# Substitutions in a nanobody against a bacterial N-acetyltransferase

The nanobody covers a patch of loops, strands and a little helix on a bacterial N-acetyltransferase, where nonpolar side chains lie among acidic and basic ones.

Target: MIQKQSWKDEIRILITDEENLGSVQISIPSYVSDIFGKADALIYALFVDDAHRRCGVAKRLLQLAEQQAKLNGVKIIGLEFNKDESESFVFEWYLNNGYKPFNKESNLLIKKI

Starting nanobody: QVQLAESGGGLVQAGGSLRLSCAASGRTSSLYLMGWFRQAPGKERDFVAGIFVSTGRTYYADSVKGRFTITRDNYKNTLYLQMDSLKPEDTAVYYCKGSEDDEDEDVILDVWGQGTLVTVSS

Structure prediction before any mutation:
């Protein structure tokens, strides 16, 4: 299920898995002005229910988010990743899905879509 | 390659208006995102306003919302910034930025204009 809300200067998209196993949210453009020029859109919250992790739901939701961003003219999608608050395999998972740090010190991961 | 050239800067009294132009030339069909940035003396370059070329959707920094309007003329390949209700805090060099999707090289390229000075006097 895809829910889209538009304001004068922002689109927010909520994508929910059809079996309600997870969701992802994106903002187009990124509403945080200090990341403009680094990414065209921001992924807020990619969530998958603990009992259904490793079932491909996260990757499907990520791909759907990227597709929706692309349909809205986005070429660079980003997300904030805090290594102190996340398990190390999650960082590698994003890298394996084509994301890279914006720079050495940044919590921002970006991908050309 | 795309080249950008700003014009329209100058000296204006507080409360006044000014219109900046950014003429794009070269392979302009690759531009997907354009915007205005500004840099006051001793400060970092800050975002002002942007526009997605394909959708025409605009967005603004909070400090300029309701006072500045970004537009783009598709026929002239020119980006505009209408600046109304100007304040001394708006004094800066204003830069036009374009982002290109270079499909042949599979990269996103940023291009900047040379800048145009806006001075707002009390």

Numbering is sequential along each chain, not by an antibody scheme. All structures and outcomes here are computed predictions, not measurements. Each candidate is built from and compared with the current lead, initially the starting nanobody. Substituted residues are the binder's, and their contact partners are the target's.

## F52R

Phe52 in CDR2 rests against target Asp40 and Gly73. How does arginine fare?

Result: It is a poorer predicted binder, with no reliable placement. Despite the nearby acid, the site may need a flat ring.

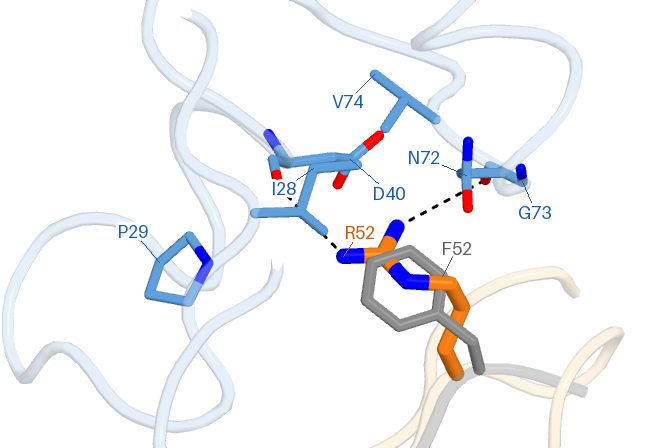
F52R near target Asp40 and Gly73, with the old side chain gray, the new one orange and target residues blue. Only one of the repeated predictions is pictured each time, with dashes for its possible hydrogen bonds; the text goes by what most predictions agree on, which may be fewer bonds.

## Y59F

Tyr59 in CDR2 contacts target Pro29 and Phe36. What does removing its hydroxyl do?

Result: The substitution is expected to help and enters the lead. Phe59 adds contacts with Asp9 and Ile35, and binder Tyr60 gains a backbone hydrogen bond to Asp9. A less polar ring probably settles better on this largely nonpolar patch.

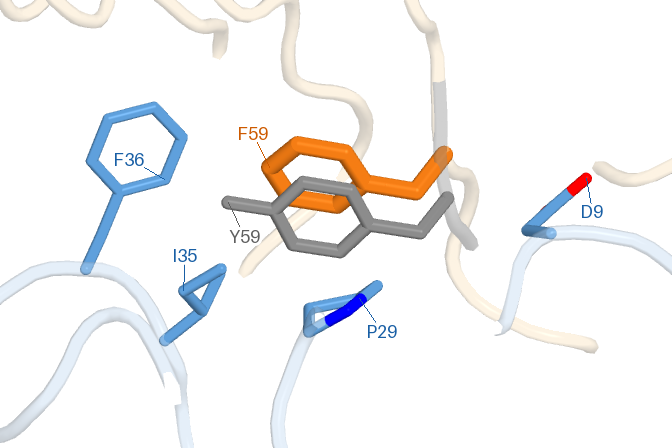
Y59F with target Asp9, Pro29, Ile35 and Phe36.

## V53I

Val53 in CDR2 has no lasting target contact. Does isoleucine change anything?

Result: The score is essentially unchanged, so the lead stays. Ile53 also makes no lasting contact, although binder Thr55 now meets target Asn72.

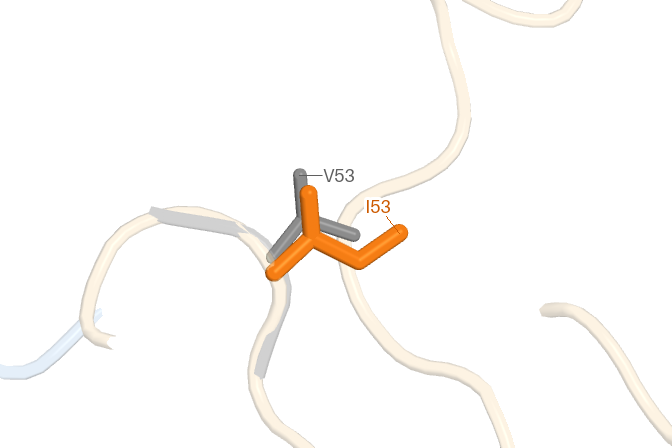
V53I, with no target residue close enough to draw.

## Y32N

Tyr32 in CDR1 hydrogen-bonds to target Asp40 and lies against Asp40 and Lys75. What happens with asparagine?

Result: Affinity is expected to fall sharply, and no convincing pose emerges. Asparagine can hydrogen-bond but probably lacks the ring's reach and surface.

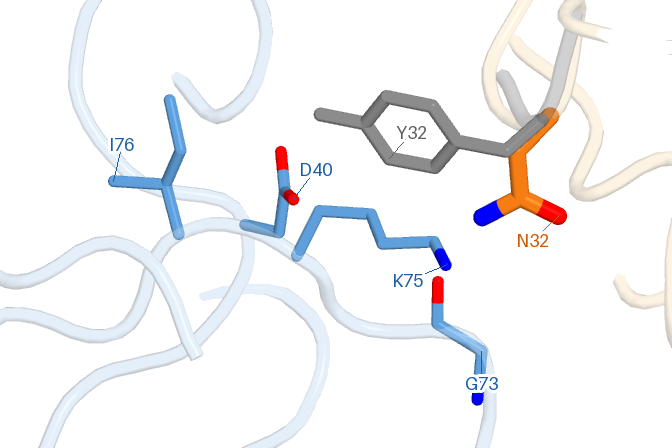
Y32N laid onto the lead's pose, near target Asp40 and Lys75.

## F59K

Phe59 touches target Asp9, Pro29, Ile35 and Phe36. How does lysine compare?

Result: It is far inferior by the score, and its placement is uncertain. Pairing with Asp9 probably cannot repay the loss of nonpolar packing.

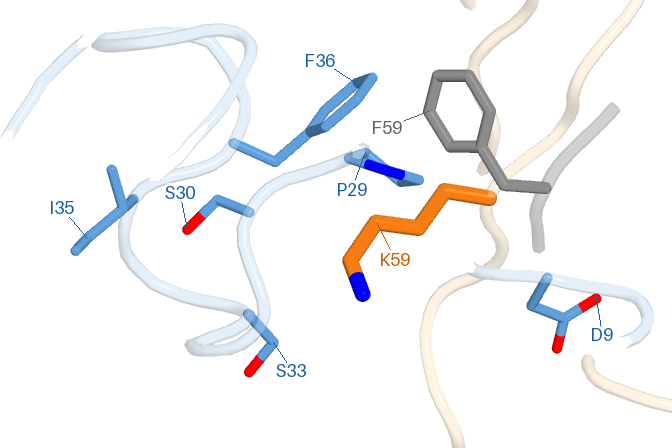
F59K near target Asp9, Pro29, Ile35 and Phe36.

## F52W

In the current lead, Phe52 meets target Ile28, Asp40 and Gly73. What does a larger ring do?

Result: The candidate underperforms in silico. Trp52 gains Pro29 and Val74 but loses Ile28, suggesting that its bulk shifts the fit.

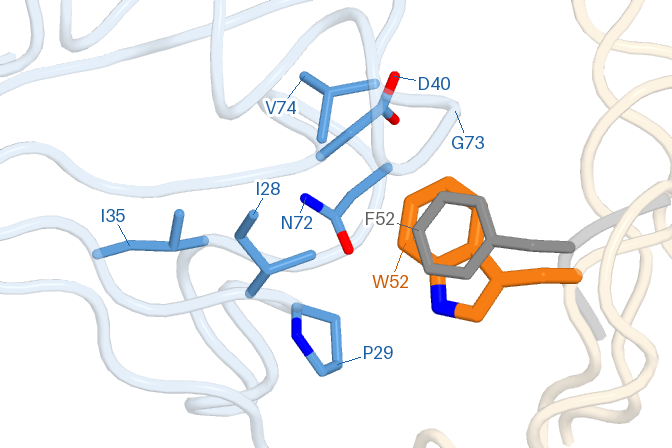
F52W with target Ile28, Pro29, Asp40, Gly73 and Val74.

## T55S

Thr55 in CDR2 only grazes target Asn72. Does its methyl group matter?

Result: Serine is expected to hurt. It keeps no lasting contact, so the methyl may supply a little useful packing.

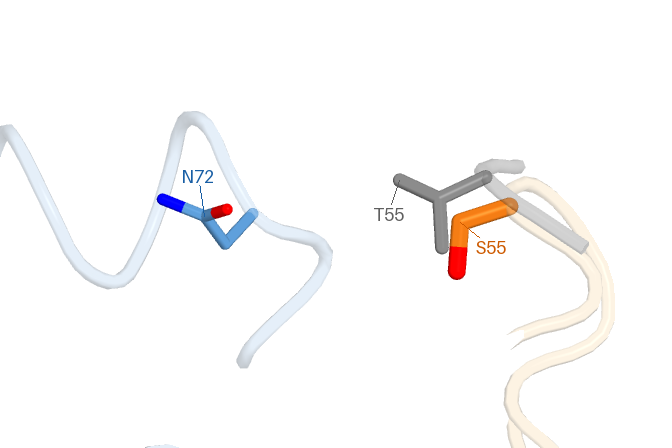
T55S near target Asn72.

## F52L + T58I + D110W

Phe52 contacts target Ile28, Asp40 and Gly73, while Thr58 brushes Asp9 and Asp110 brushes Gly37. How do three nonpolar replacements fare?

Result: The candidate is a much poorer predicted binder and cannot be placed reliably. Losing the ring at 52 is a plausible cause, but is not isolated here.

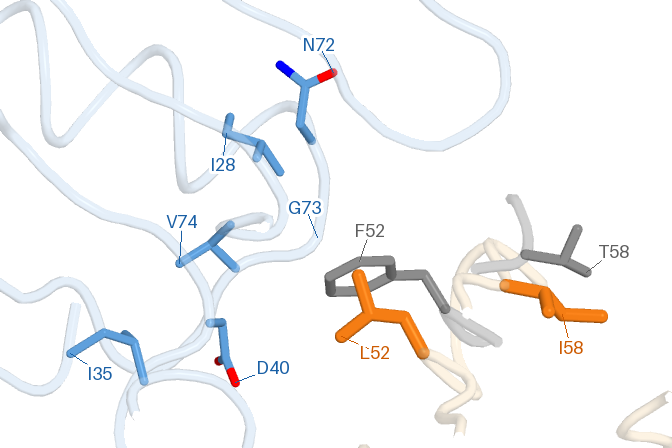
F52L and T58I, with target Ile28, Asp40 and Gly73.

## Y32V + L33D + D106E

Tyr32 engages target Asp40 and Lys75, Leu33 touches Phe36, and Asp106 in CDR3 forms a salt bridge with Lys112. What follows from changing all three?

Result: The set underperforms heavily in silico, with no dependable pose. Removing the tyrosine and putting a charge beside Phe36 could both contribute.

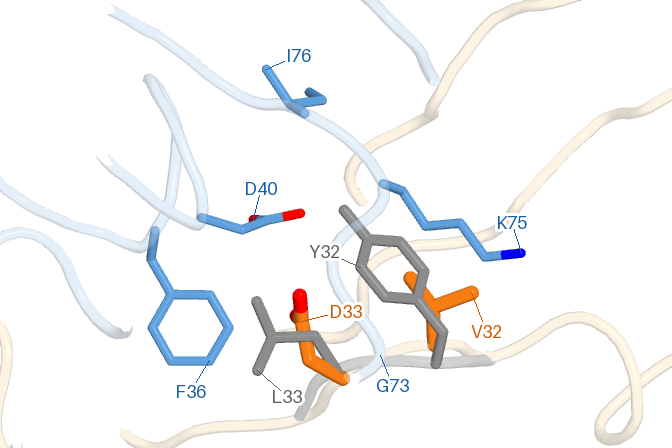
Y32V and L33D laid onto the lead's pose, near target Phe36, Asp40 and Lys75.

## T55V + E105K + V107L

Thr55 grazes target Asn72. In CDR3, Glu105 has no lasting contact and Val107 brushes Lys112. What is the combined effect?

Result: The candidate is superior by the score and becomes the current lead. Val55 sits more firmly against Asn72, while Lys105 stays free and Leu107 remains marginal. Packing at 55 would fit the serine result, but credit cannot be assigned to one substitution.

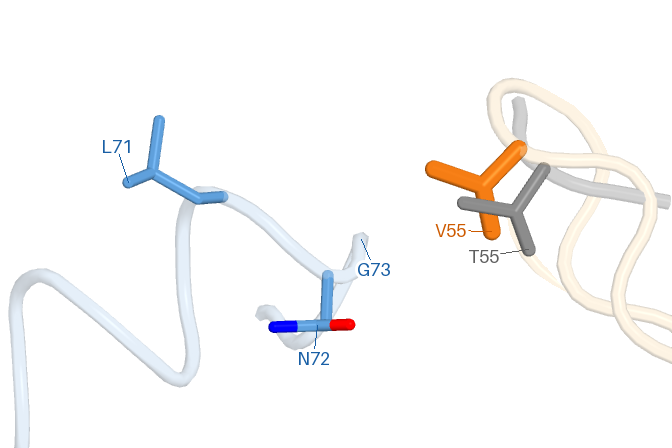
T55V with target Leu71, Asn72 and Gly73.

## T58V + D106S + I108V

Thr58 brushes target Asp9, Asp106 pairs with Lys112, and Ile108 contacts Lys75, Ile76 and Lys112. How does this trio compare?

Result: It is expected to reduce affinity. Val58 stays marginal, Ser106 trades the salt bridge for a hydrogen bond to target Lys100, and Val108 keeps only Ile76. New backbone hydrogen bonds from binder Asp102 and Lys105 to Lys112 apparently do not compensate.

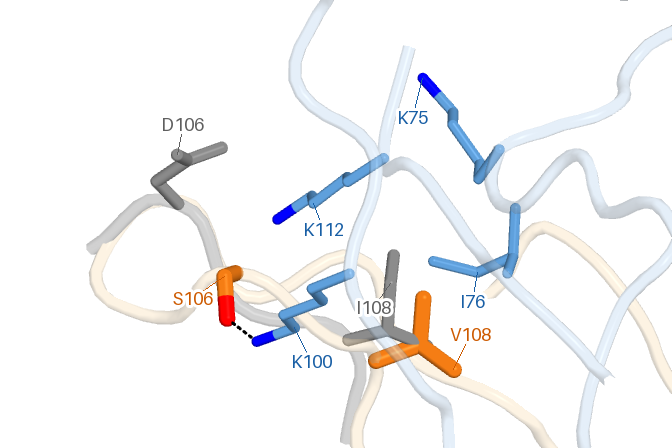
I108V and D106S with target Lys75, Ile76, Lys100 and Lys112.

## R57Y + F59R + D110E

Arg57 lies against target Ile11, Phe59 covers Asp9, Pro29, Ile35 and Phe36, and Asp110 grazes Phe36. What does rearranging rings and charges do?

Result: The candidate is inferior by the score. Tyr57 keeps Ile11 and adds hydrogen bonds to Lys4 and Asn72, Arg59 exchanges Asp9 and Ile35 for Val32, and Glu110 grazes Gly37. Two backbone-mediated hydrogen bonds disappear, binder Tyr60 to Asp9 and binder Lys97 to Phe36, and these losses may outweigh the gains.

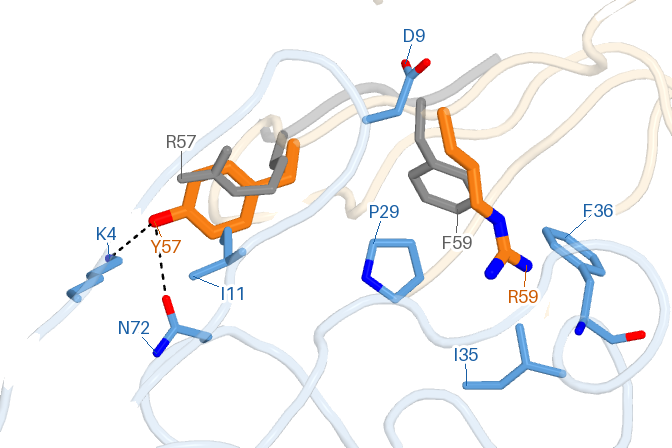
F59R and R57Y with target Lys4, Asp9, Ile11, Pro29, Phe36 and Asn72.

## F52L + F59Y + D110E

Phe52 now touches target Ile28, Pro29, Asp40, Gly73 and Val74. Phe59 covers Asp9, Pro29, Ile35 and Phe36, and Asp110 grazes Phe36. How do these conservative-looking substitutions fare?

Result: They are expected to hurt greatly, and the pose is unresolved. The restored hydroxyl at 59 and the missing ring at 52 are both suspects.

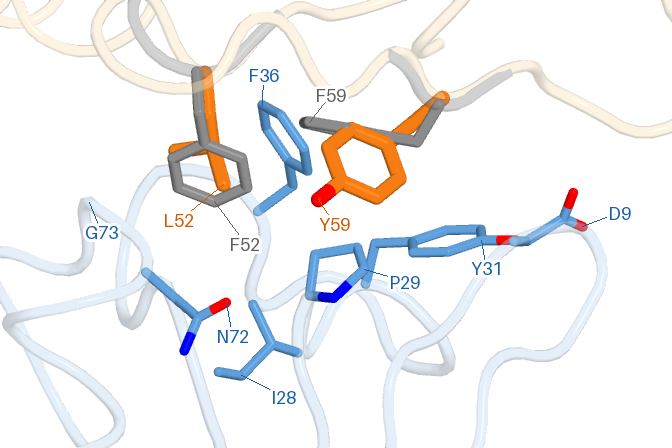
F59Y and F52L near target Asp9, Ile28, Pro29, Phe36 and Gly73.

## D101Q

Asp101 in CDR3 forms salt bridges with target Lys75 and Lys112. What happens with a neutral amide?

Result: Predicted affinity drops steeply, and no trustworthy placement remains. The paired lysines probably require a negative partner.

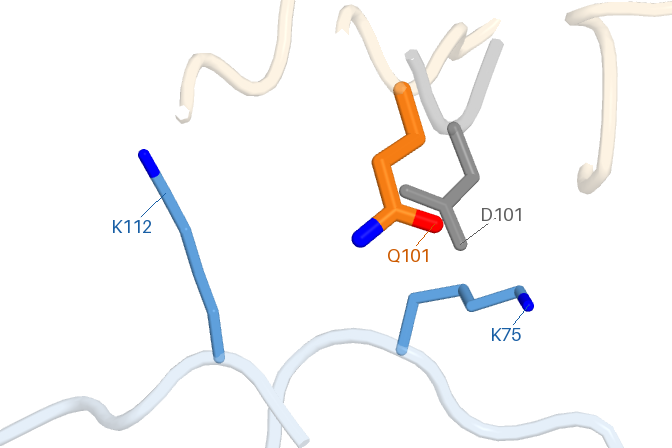
D101Q with target Lys75 and Lys112.

## S99R

Ser99 in CDR3 just reaches target Phe36. What does a long, basic side chain do?

Result: The candidate outperforms in silico and becomes the current lead. Arg99 lies against Phe36, hydrogen-bonds to the Gly37 backbone and forms a salt bridge with Asp40. Its length and charge seem to suit this loop, although binder Phe59 loses contact with Phe36.

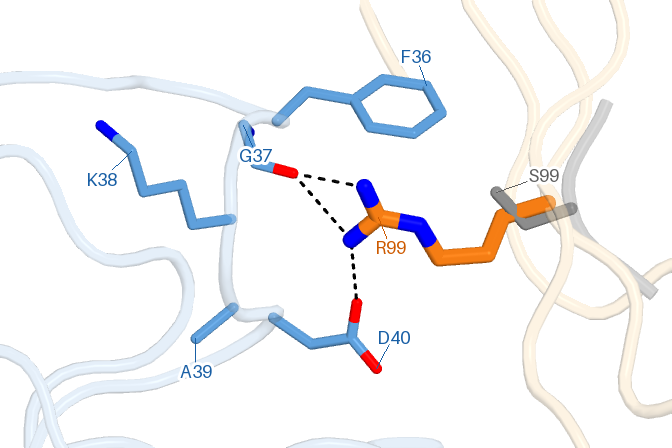
S99R with target Phe36, Gly37 and Asp40.

## F52R + R57K + I108V

Phe52 contacts target Ile28, Asp40, Gly73 and Val74, Arg57 meets Ile11, and Ile108 touches Lys75, Ile76 and Lys112. What do these replacements do together?

Result: They give a far poorer predicted binder. Arg52 only skims its neighbours, Lys57 leaves Ile11 and grazes Lys8, and Val108 loses Lys75. Binder Tyr60 also loses its bond to Asp9, suggesting a generally looser interface.

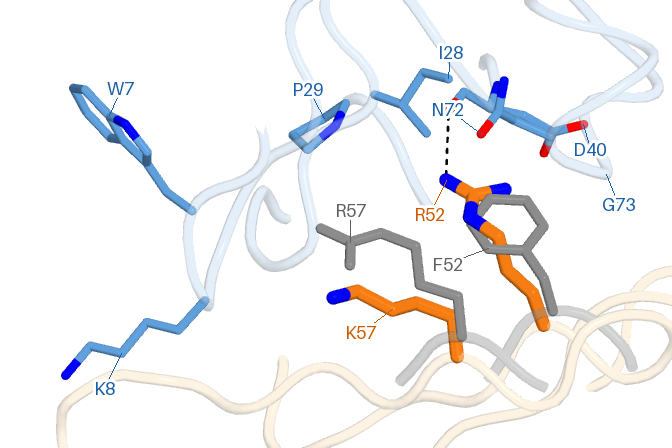
F52R and R57K with target Lys8, Ile28, Asp40 and Gly73.

## Y32E + L33G + F59I

Tyr32 engages target Asp40 and Lys75, Leu33 touches Phe36, and Phe59 meets Asp9, Pro29 and Ile35. How does this combination compare?

Result: It is greatly inferior by the score, with no credible pose. Glu32 may repel Asp40, and the other substitutions remove nonpolar surface, but their effects cannot be separated.

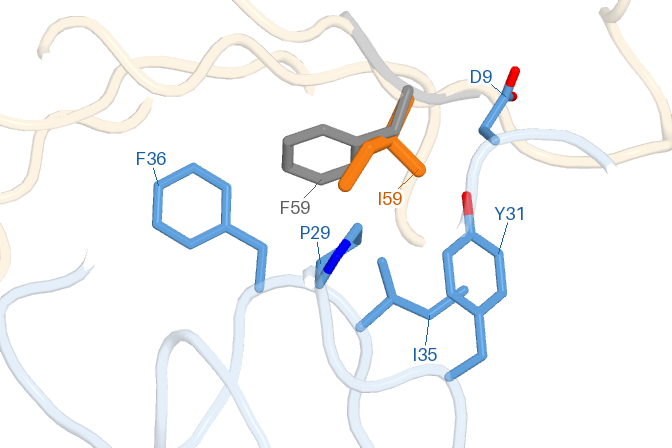
F59I laid onto the lead's pose, near target Asp9, Pro29 and Ile35.

## The final design

The best design carries T55V + Y59F + S99R + E105K + V107L. It is a far better predicted binder than the start, though confidence in its modelled interface is only moderate.

Final nanobody: QVQLAESGGGLVQAGGSLRLSCAASGRTSSLYLMGWFRQAPGKERDFVAGIFVSVGRTFYADSVKGRFTITRDNYKNTLYLQMDSLKPEDTAVYYCKGREDDEDKDLILDVWGQGTLVTVSS

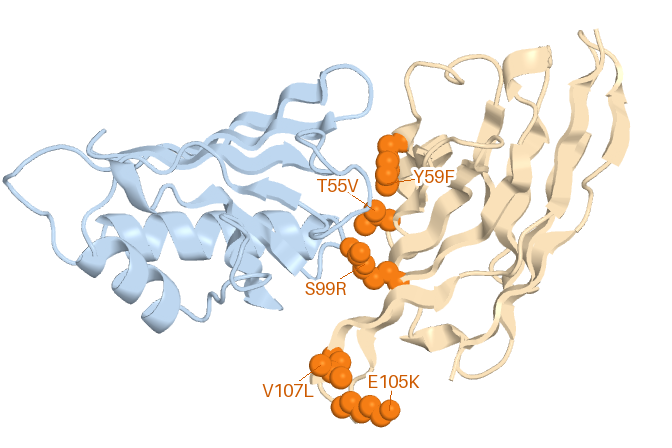
The final complex, with the target pale blue, the binder pale orange and side chains that differ from the start as orange spheres.

## What this target wants

The predictions favor aromatic rings at three binder positions: Tyr32 against target Asp40 and Lys75, Phe52 against Ile28, Gly73 and Val74, and Phe59 against Pro29 and Ile35. Binder Leu33, Phe37 and Phe47 surround target Phe36, although none is tested alone.

They also favor well-placed charges, with binder Arg99 reaching target Asp40 and binder Asp101 bridging Lys75 and Lys112. Combined substitutions give weaker support for keeping binder Asp106 and Ile108 near target Lys112, and for valine at 55 against target Asn72.

The changes to avoid, by these predictions, are removing any of the three rings, enlarging the ring at 52, placing basic side chains at 52 or 59, shrinking 55 to serine and neutralizing 101.